Side-chain chemistry of a minibinder against a RES domain-containing protein

A surface that mixes tyrosines, leucines and prolines with small polar groups poses a chemical problem: a binder has to cover its oily parts without stranding the groups that need hydrogen bonds. The surface in this case belonged to a bacterial RES domain-containing protein, and its partner was an 89-residue minibinder.

Target sequence: MHVYRITTTRYSRDLSGTGARLYGGRWNPKGISVVYTAESRALATVEYLVHVPLSLVPRDLSLVTLQLPDAIPWTTVALADLPANWRDYPAPSTLADLGAQWASAQETLALRVPSAVVAQEYNVLLNPLHPDMSHVTIVQVDPYQFDPRLLR

Starting binder sequence: QTTIDRAMDQLMRILAFLIPDIKLGGRLWAEYTEEELLRYLERRYPREIRRILRKIRRVRGTSRRSRRRRRRLERELIRLIIKMIEEIQ

The two are predicted to dock like this:
Amino acid sequence: MHVYRITTTRYSRDLSGTGARLYGGRWNPKGISVVYTAESRALATVEYLVHVPLSLVPRDLSLVTLQLPDAIPWTTVALADLPANWRDYPAPSTLADLGAQWASAQETLALRVPSAVVAQEYNVLLNPLHPDMSHVTIVQVDPYQFDPRLLR
Amino acid sequence: QTTIDRAMDQLMRILAFLIPDIKLGGRLWAEYTEEELLRYLERRYPREIRRILRKIRRVRGTSRRSRRRRRRLERELIRLIIKMIEEIQ
Repeated sequence: MHVYRITTTRYSRDLSGTGARLYGGRWNPKGISVVYTAESRALATVEYLVHVPLSLVPRDLSLVTLQLPDAIPWTTVALADLPANWRDYPAPSTLADLGAQWASAQETLALRVPSAVVAQEYNVLLNPLHPDMSHVTIVQVDPYQFDPRLLR
Repeated sequence: QTTIDRAMDQLMRILAFLIPDIKLGGRLWAEYTEEELLRYLERRYPREIRRILRKIRRVRGTSRRSRRRRRRLERELIRLIIKMIEEIQ
């Protein structure tokens, strides 16, 4: 299975989850390493643009394609289990607590979570400390540019 | 002051995406509070930082025009700081 991540090119091979660990995210508190990916290139694109305004997008982006092991169990977060305000900004802390519990348990490599941006689609969180993380491979790194019509 | 606080919060989130492990003065920039980071940059670039902060503080009111001006200045501050951090490297 492929998942996708947009980064500055300098960090295109970095799967440490350092940014999430230092700053926290919707699904992890500060101090917990997580790699955020999307199930599609289009979802990765819109997720990036929510964090970085188009006018501030750097020129040196890469689209990273990751291959996940075929036979690993997943944990999936169901919409029905989330608080009504799960899409709010700032997010309810319950979401970060769920991610911390999943990361600490180390039962699964991947946590499949609904996207706050496109609620019918999913992001895939990877635990860089999980033993199966060594089986995740970077299969492609492409120079990435947003369509210039998005900048209009 | 709320405008500056919003801009610095957004900046920290953007930097987490762009350059999470960079150091300023031998210290991971992520270990800085927003206030400490702004003070560090103001000491190094006093004219540039003071000028943009003055522009931000002069915007008054809650009109659509004032809100638009604040957002433009927030982006200008963020872009300026990213450029400064890149120059330090």

All structures and effects came from computation, and none was measured in an experiment.

The binder met the target through its first helix, the following loop and its fourth helix. Each trial made one or two replacements in the parent, meaning the best design up to that point.

Trial 1 changed the binder's Phe17 to Ala in the first helix, where the ring lay against the target's Tyr48, His51 and Val52. The variant underperformed in silico. It had no reliable bound structure, plausibly because a methyl group covered too little of that patch.

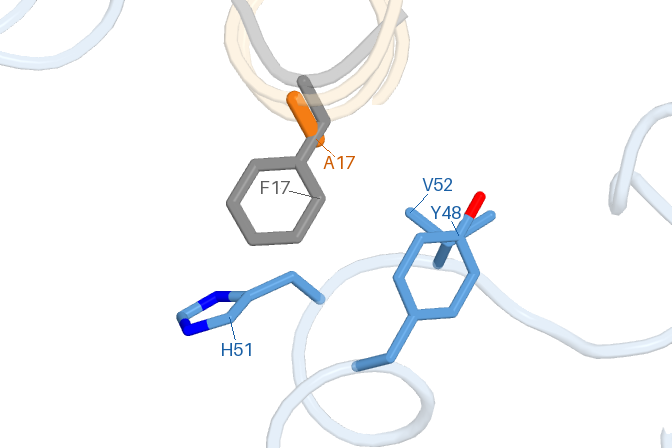
Phe17 to Ala is shown with the old side chain gray, the new one orange, and target Tyr48, His51 and Val52 blue. Dashes in these pictures mark polar contacts in a single prediction; only those that persist from model to model count as bonds in the text.

Trial 2 changed Ile22 to Arg, at a binder loop position that only grazed the target's Arg10. Predicted affinity fell. The binder's placement became uncertain, and repulsion between the two arginines was one possible cause.

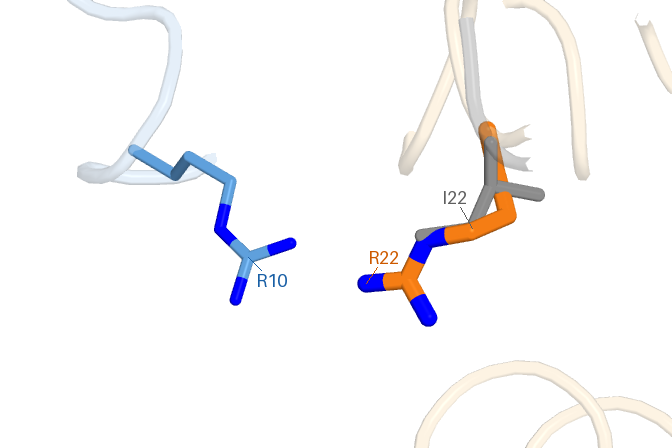
Ile22 to Arg is shown beside target Arg10.

Trial 3 combined Ile14 to Leu in the first helix with Pro20 to Arg in the loop. The isoleucine had touched target Pro53, and the proline target Tyr11 and Gly19. The pair was predicted to impair binding. No dependable complex emerged, and neither replacement could be blamed alone.

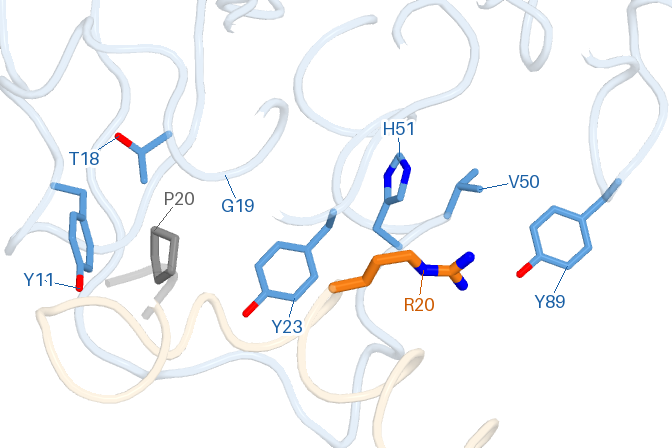
Pro20 to Arg is laid onto the parent's pose near target Tyr11, Thr18, Gly19 and Tyr23.

Trial 4 changed Leu18 to Phe at the end of the first helix. The leucine rested on target Thr8 and Pro58, with a backbone hydrogen bond to Thr8. Predicted affinity was about the same, and the parent stayed. The ring kept those contacts and reached target Tyr48 and Val52, while contacts elsewhere shifted around target Tyr23 and Pro53. More contact evidently did not guarantee a benefit.

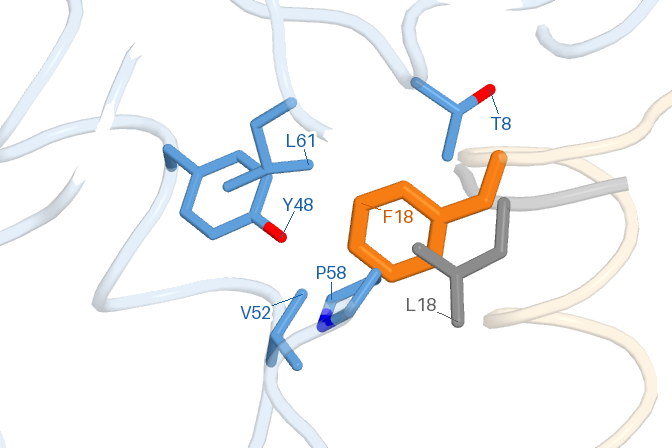
Leu18 to Phe is shown among target Thr8, Tyr48, Val52 and Pro58.

Trial 5 changed Arg13 to Phe in the first helix, where the arginine just brushed target Tyr89. The result was inferior by the score. Its binding mode was unresolved, but a rigid, nonpolar ring may have suited the spot less than a flexible hydrogen-bond donor.

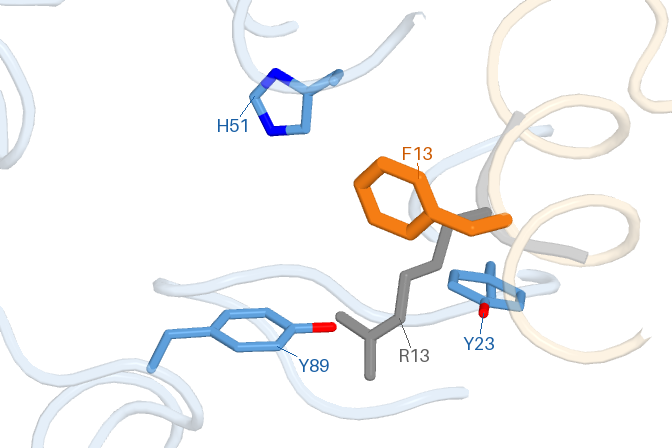
Arg13 to Phe is shown with target Tyr23, His51 and Tyr89.

Trial 6 paired Arg13 to Pro with Ile14 to His, altering the binder's neighbors of target Tyr89 and Pro53. Predicted affinity dropped, and the complex could not be modelled reliably. Proline lacks the backbone NH that a helix uses and may have distorted this one, although the histidine could also have contributed.

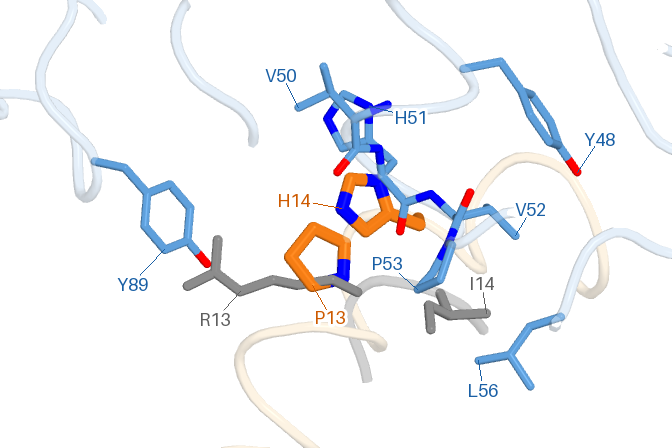
Arg13 to Pro and Ile14 to His are laid onto the parent's pose near target His51, Pro53 and Tyr89.

Trial 7 changed Asp9 to Glu, at a first-helix position with no persistent target contact. The variant outperformed the parent in silico and took its place. Glutamate made no persistent contact either, so its contacts did not explain the gain. Its greater tendency to form helices may have helped.

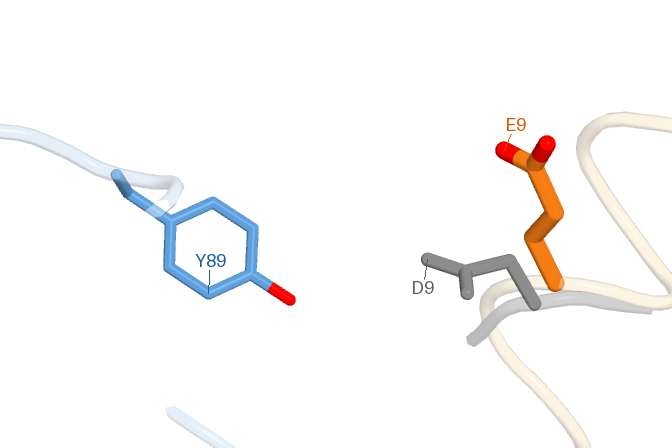
Asp9 to Glu is shown with target Tyr89.

Trial 8 changed the binder's Phe17 to His, over target Tyr48, His51 and Val52. The variant was level with the parent by the score and was not kept. Histidine held on to His51 and Val52 but lost Tyr48, suggesting that a smaller, more polar ring could suffice.

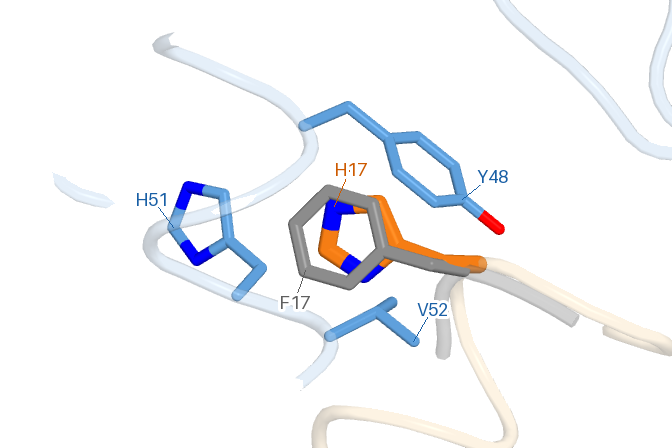
Phe17 to His is shown against target Tyr48, His51 and Val52.

Trial 9 joined Ala16 to Val in the first helix with Pro20 to Asn in the loop. The alanine touched target Tyr23, while the proline lay on target Tyr11 and Gly19 and, in this parent, made a backbone hydrogen bond to Tyr23. Predicted affinity fell sharply, with no trustworthy structure to inspect. Crowding by the branched valine or loosening of the loop could each have been responsible.

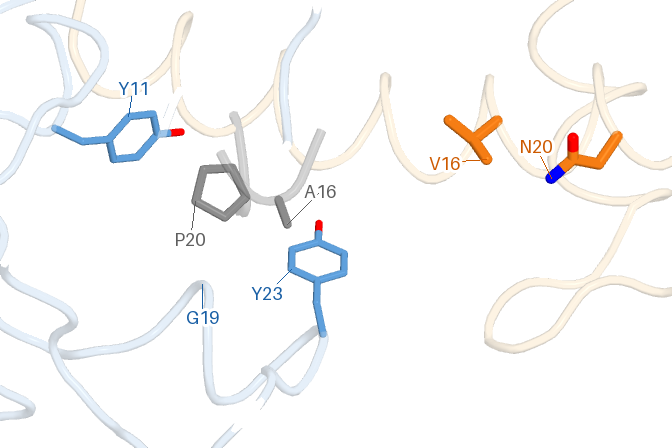
Ala16 to Val and Pro20 to Asn are laid onto the parent's pose beside target Tyr11, Gly19 and Tyr23.

Trial 10 changed Ile78 to Met in the fourth helix, where the isoleucine leaned on target Leu56. Predicted binding was essentially unchanged, and the parent remained. Methionine made the same contact, so either hydrophobic shape seemed acceptable.

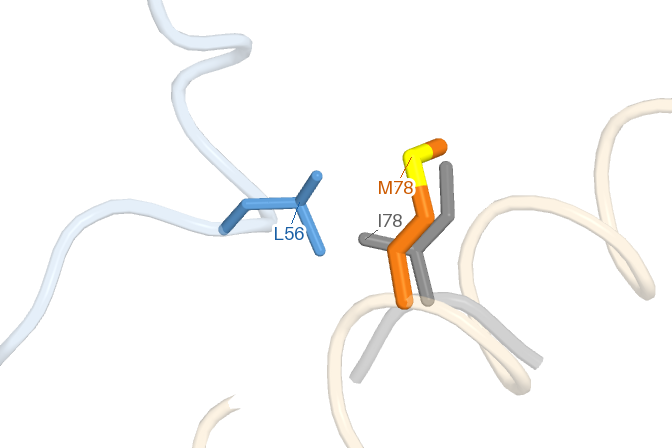
Ile78 to Met is shown beside target Leu56.

Trial 11 changed the binder's Phe17 to Arg, again removing the ring from target Tyr48, His51 and Val52. This variant underperformed badly in silico and had no well-defined placement. The likely cost was bringing a charge onto a largely nonpolar patch that had accepted phenylalanine and histidine.

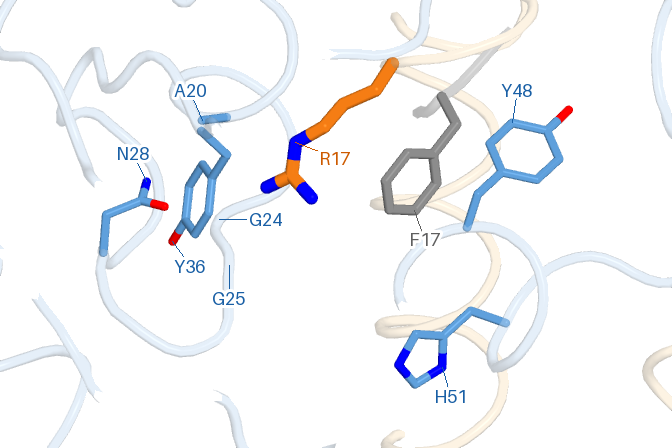
Phe17 to Arg is shown with target residues including Tyr36, Tyr48 and His51.

Trial 12 changed Asp21 to Met in the loop, where the aspartate both touched target Tyr11 and hydrogen-bonded to it. The replacement was predicted to impair binding severely. No reliable contacts could be read, but methionine is a poor substitute for a carboxylate as an acceptor, so the lost bond probably mattered.

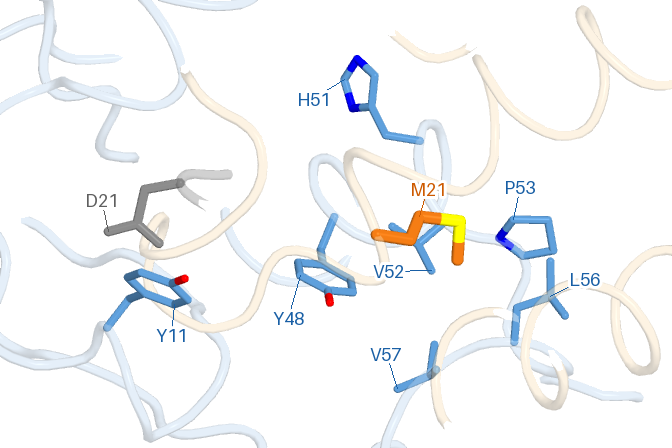
Asp21 to Met is laid onto the parent's pose, with target residues including Tyr11 and Tyr48.

Trial 13 combined Arg13 to Phe with Arg79 to Leu in the fourth helix. In this parent, Arg13 hydrogen-bonded to target Tyr89 and Arg79 lay against target Leu56. The pair was far inferior by the score, and its geometry was uncertain. Phe13 had already fared poorly alone, but the leucine's share could not be separated.

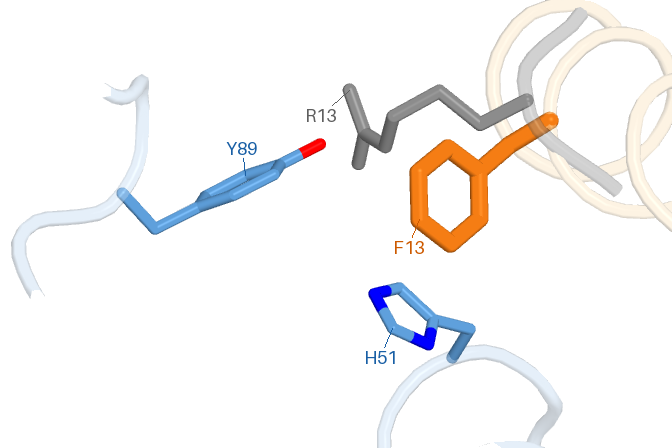
Arg13 to Phe is shown near target His51 and Tyr89.

Trial 14 changed the binder's Leu18 to Asn, where the leucine touched target Thr8 and Pro58 and made its backbone hydrogen bond to Thr8. Predicted affinity rose greatly, and this became the parent. Asparagine preserved those interactions and added a hydrogen bond to target Tyr48. Since phenylalanine had reached the same tyrosine without benefit, the polar bond was the likely advantage. Other contacts shifted too, with binder Gln10 taking over from Ile14 on target Pro53, and binder Pro20 moving from target Gly19 to Thr18.

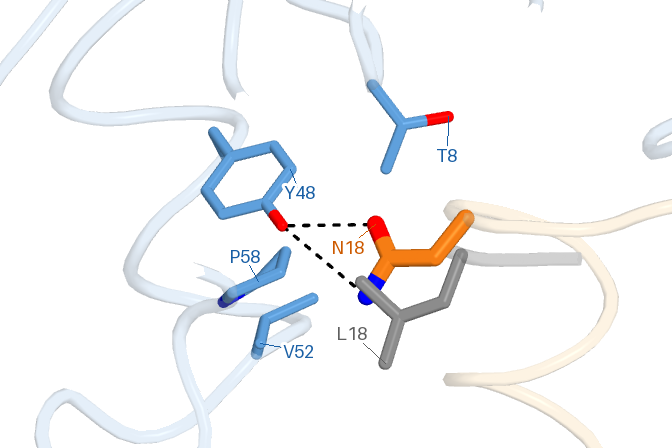
Leu18 to Asn is shown among target Thr8, Tyr48, Val52 and Pro58.

Trial 15 paired Arg13 to His with Asp21 to Ala. By then the arginine lay along target Tyr23 and His51, hydrogen-bonding to Tyr89 and the His51 backbone, while the aspartate still bonded to target Tyr11. The variant underperformed heavily in silico and gave no convincing complex. Both shorter side chains may have lost polar partners, though their effects were not separated.

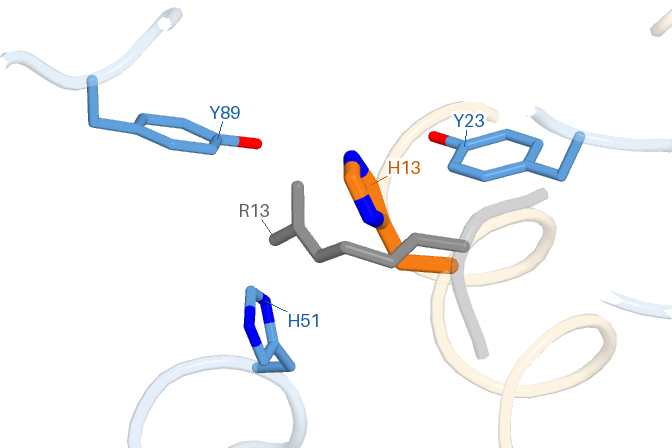
Arg13 to His is shown with target Tyr23, His51 and Tyr89.

Trial 16 made two first-helix replacements, Met12 to Lys and Phe17 to Ile. The methionine touched target Tyr23, and the phenylalanine covered target Tyr48, His51 and Val52. Together they were predicted to improve binding, and both were kept. Each new residue retained its predecessor's partners, while binder Glu9 gained a hydrogen bond to target Tyr23 and binder Arg75 reached target Leu56. Position 17 apparently did not require a ring, but neither replacement could claim the gain alone.

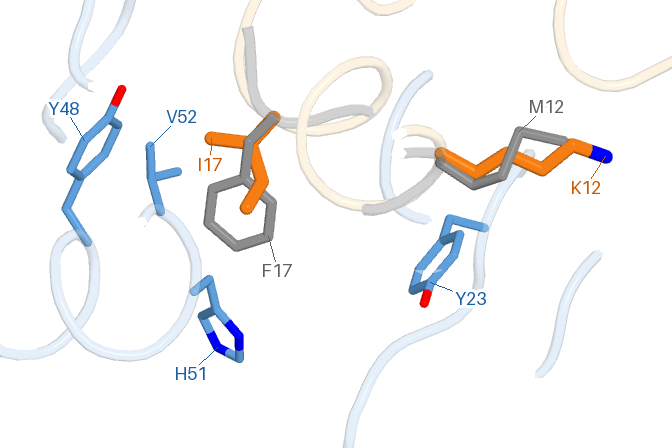
Met12 to Lys and Phe17 to Ile are shown with target Tyr23, Tyr48, His51 and Val52.

That variant was the best overall, carrying Asp9 to Glu, Met12 to Lys, Phe17 to Ile and Leu18 to Asn. It far outperformed the starting design in silico, and its interface was modelled with confidence.

Final binder sequence: QTTIDRAMEQLKRILAINIPDIKLGGRLWAEYTEEELLRYLERRYPREIRRILRKIRRVRGTSRRSRRRRRRLERELIRLIIKMIEEIQ

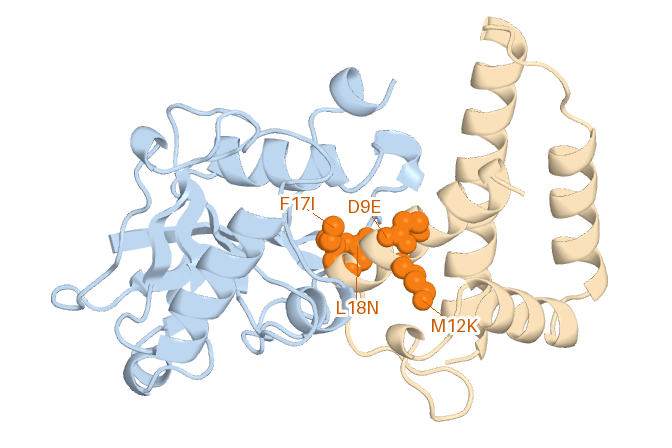
The final complex is shown with the target pale blue, the binder pale orange, and the side chains that differ from the start as orange spheres.

The predictions favored an interface carried by the first helix and its loop, with polar partners for the target's tyrosines. The clearest cases were binder Asn18 for target Tyr48 and binder Asp21 for target Tyr11, joined by binder Arg13 for target Tyr89 and binder Glu9 for target Tyr23. They also favored a sizeable, uncharged side chain at binder position 17, and accepted either isoleucine or methionine at 78. They disfavored alanine or arginine at 17, arginine at 22, and every tested loss of Arg13 or Asp21. Replacing binder Ile14, Ala16 or Pro20 also looked risky, although that evidence came only from paired replacements.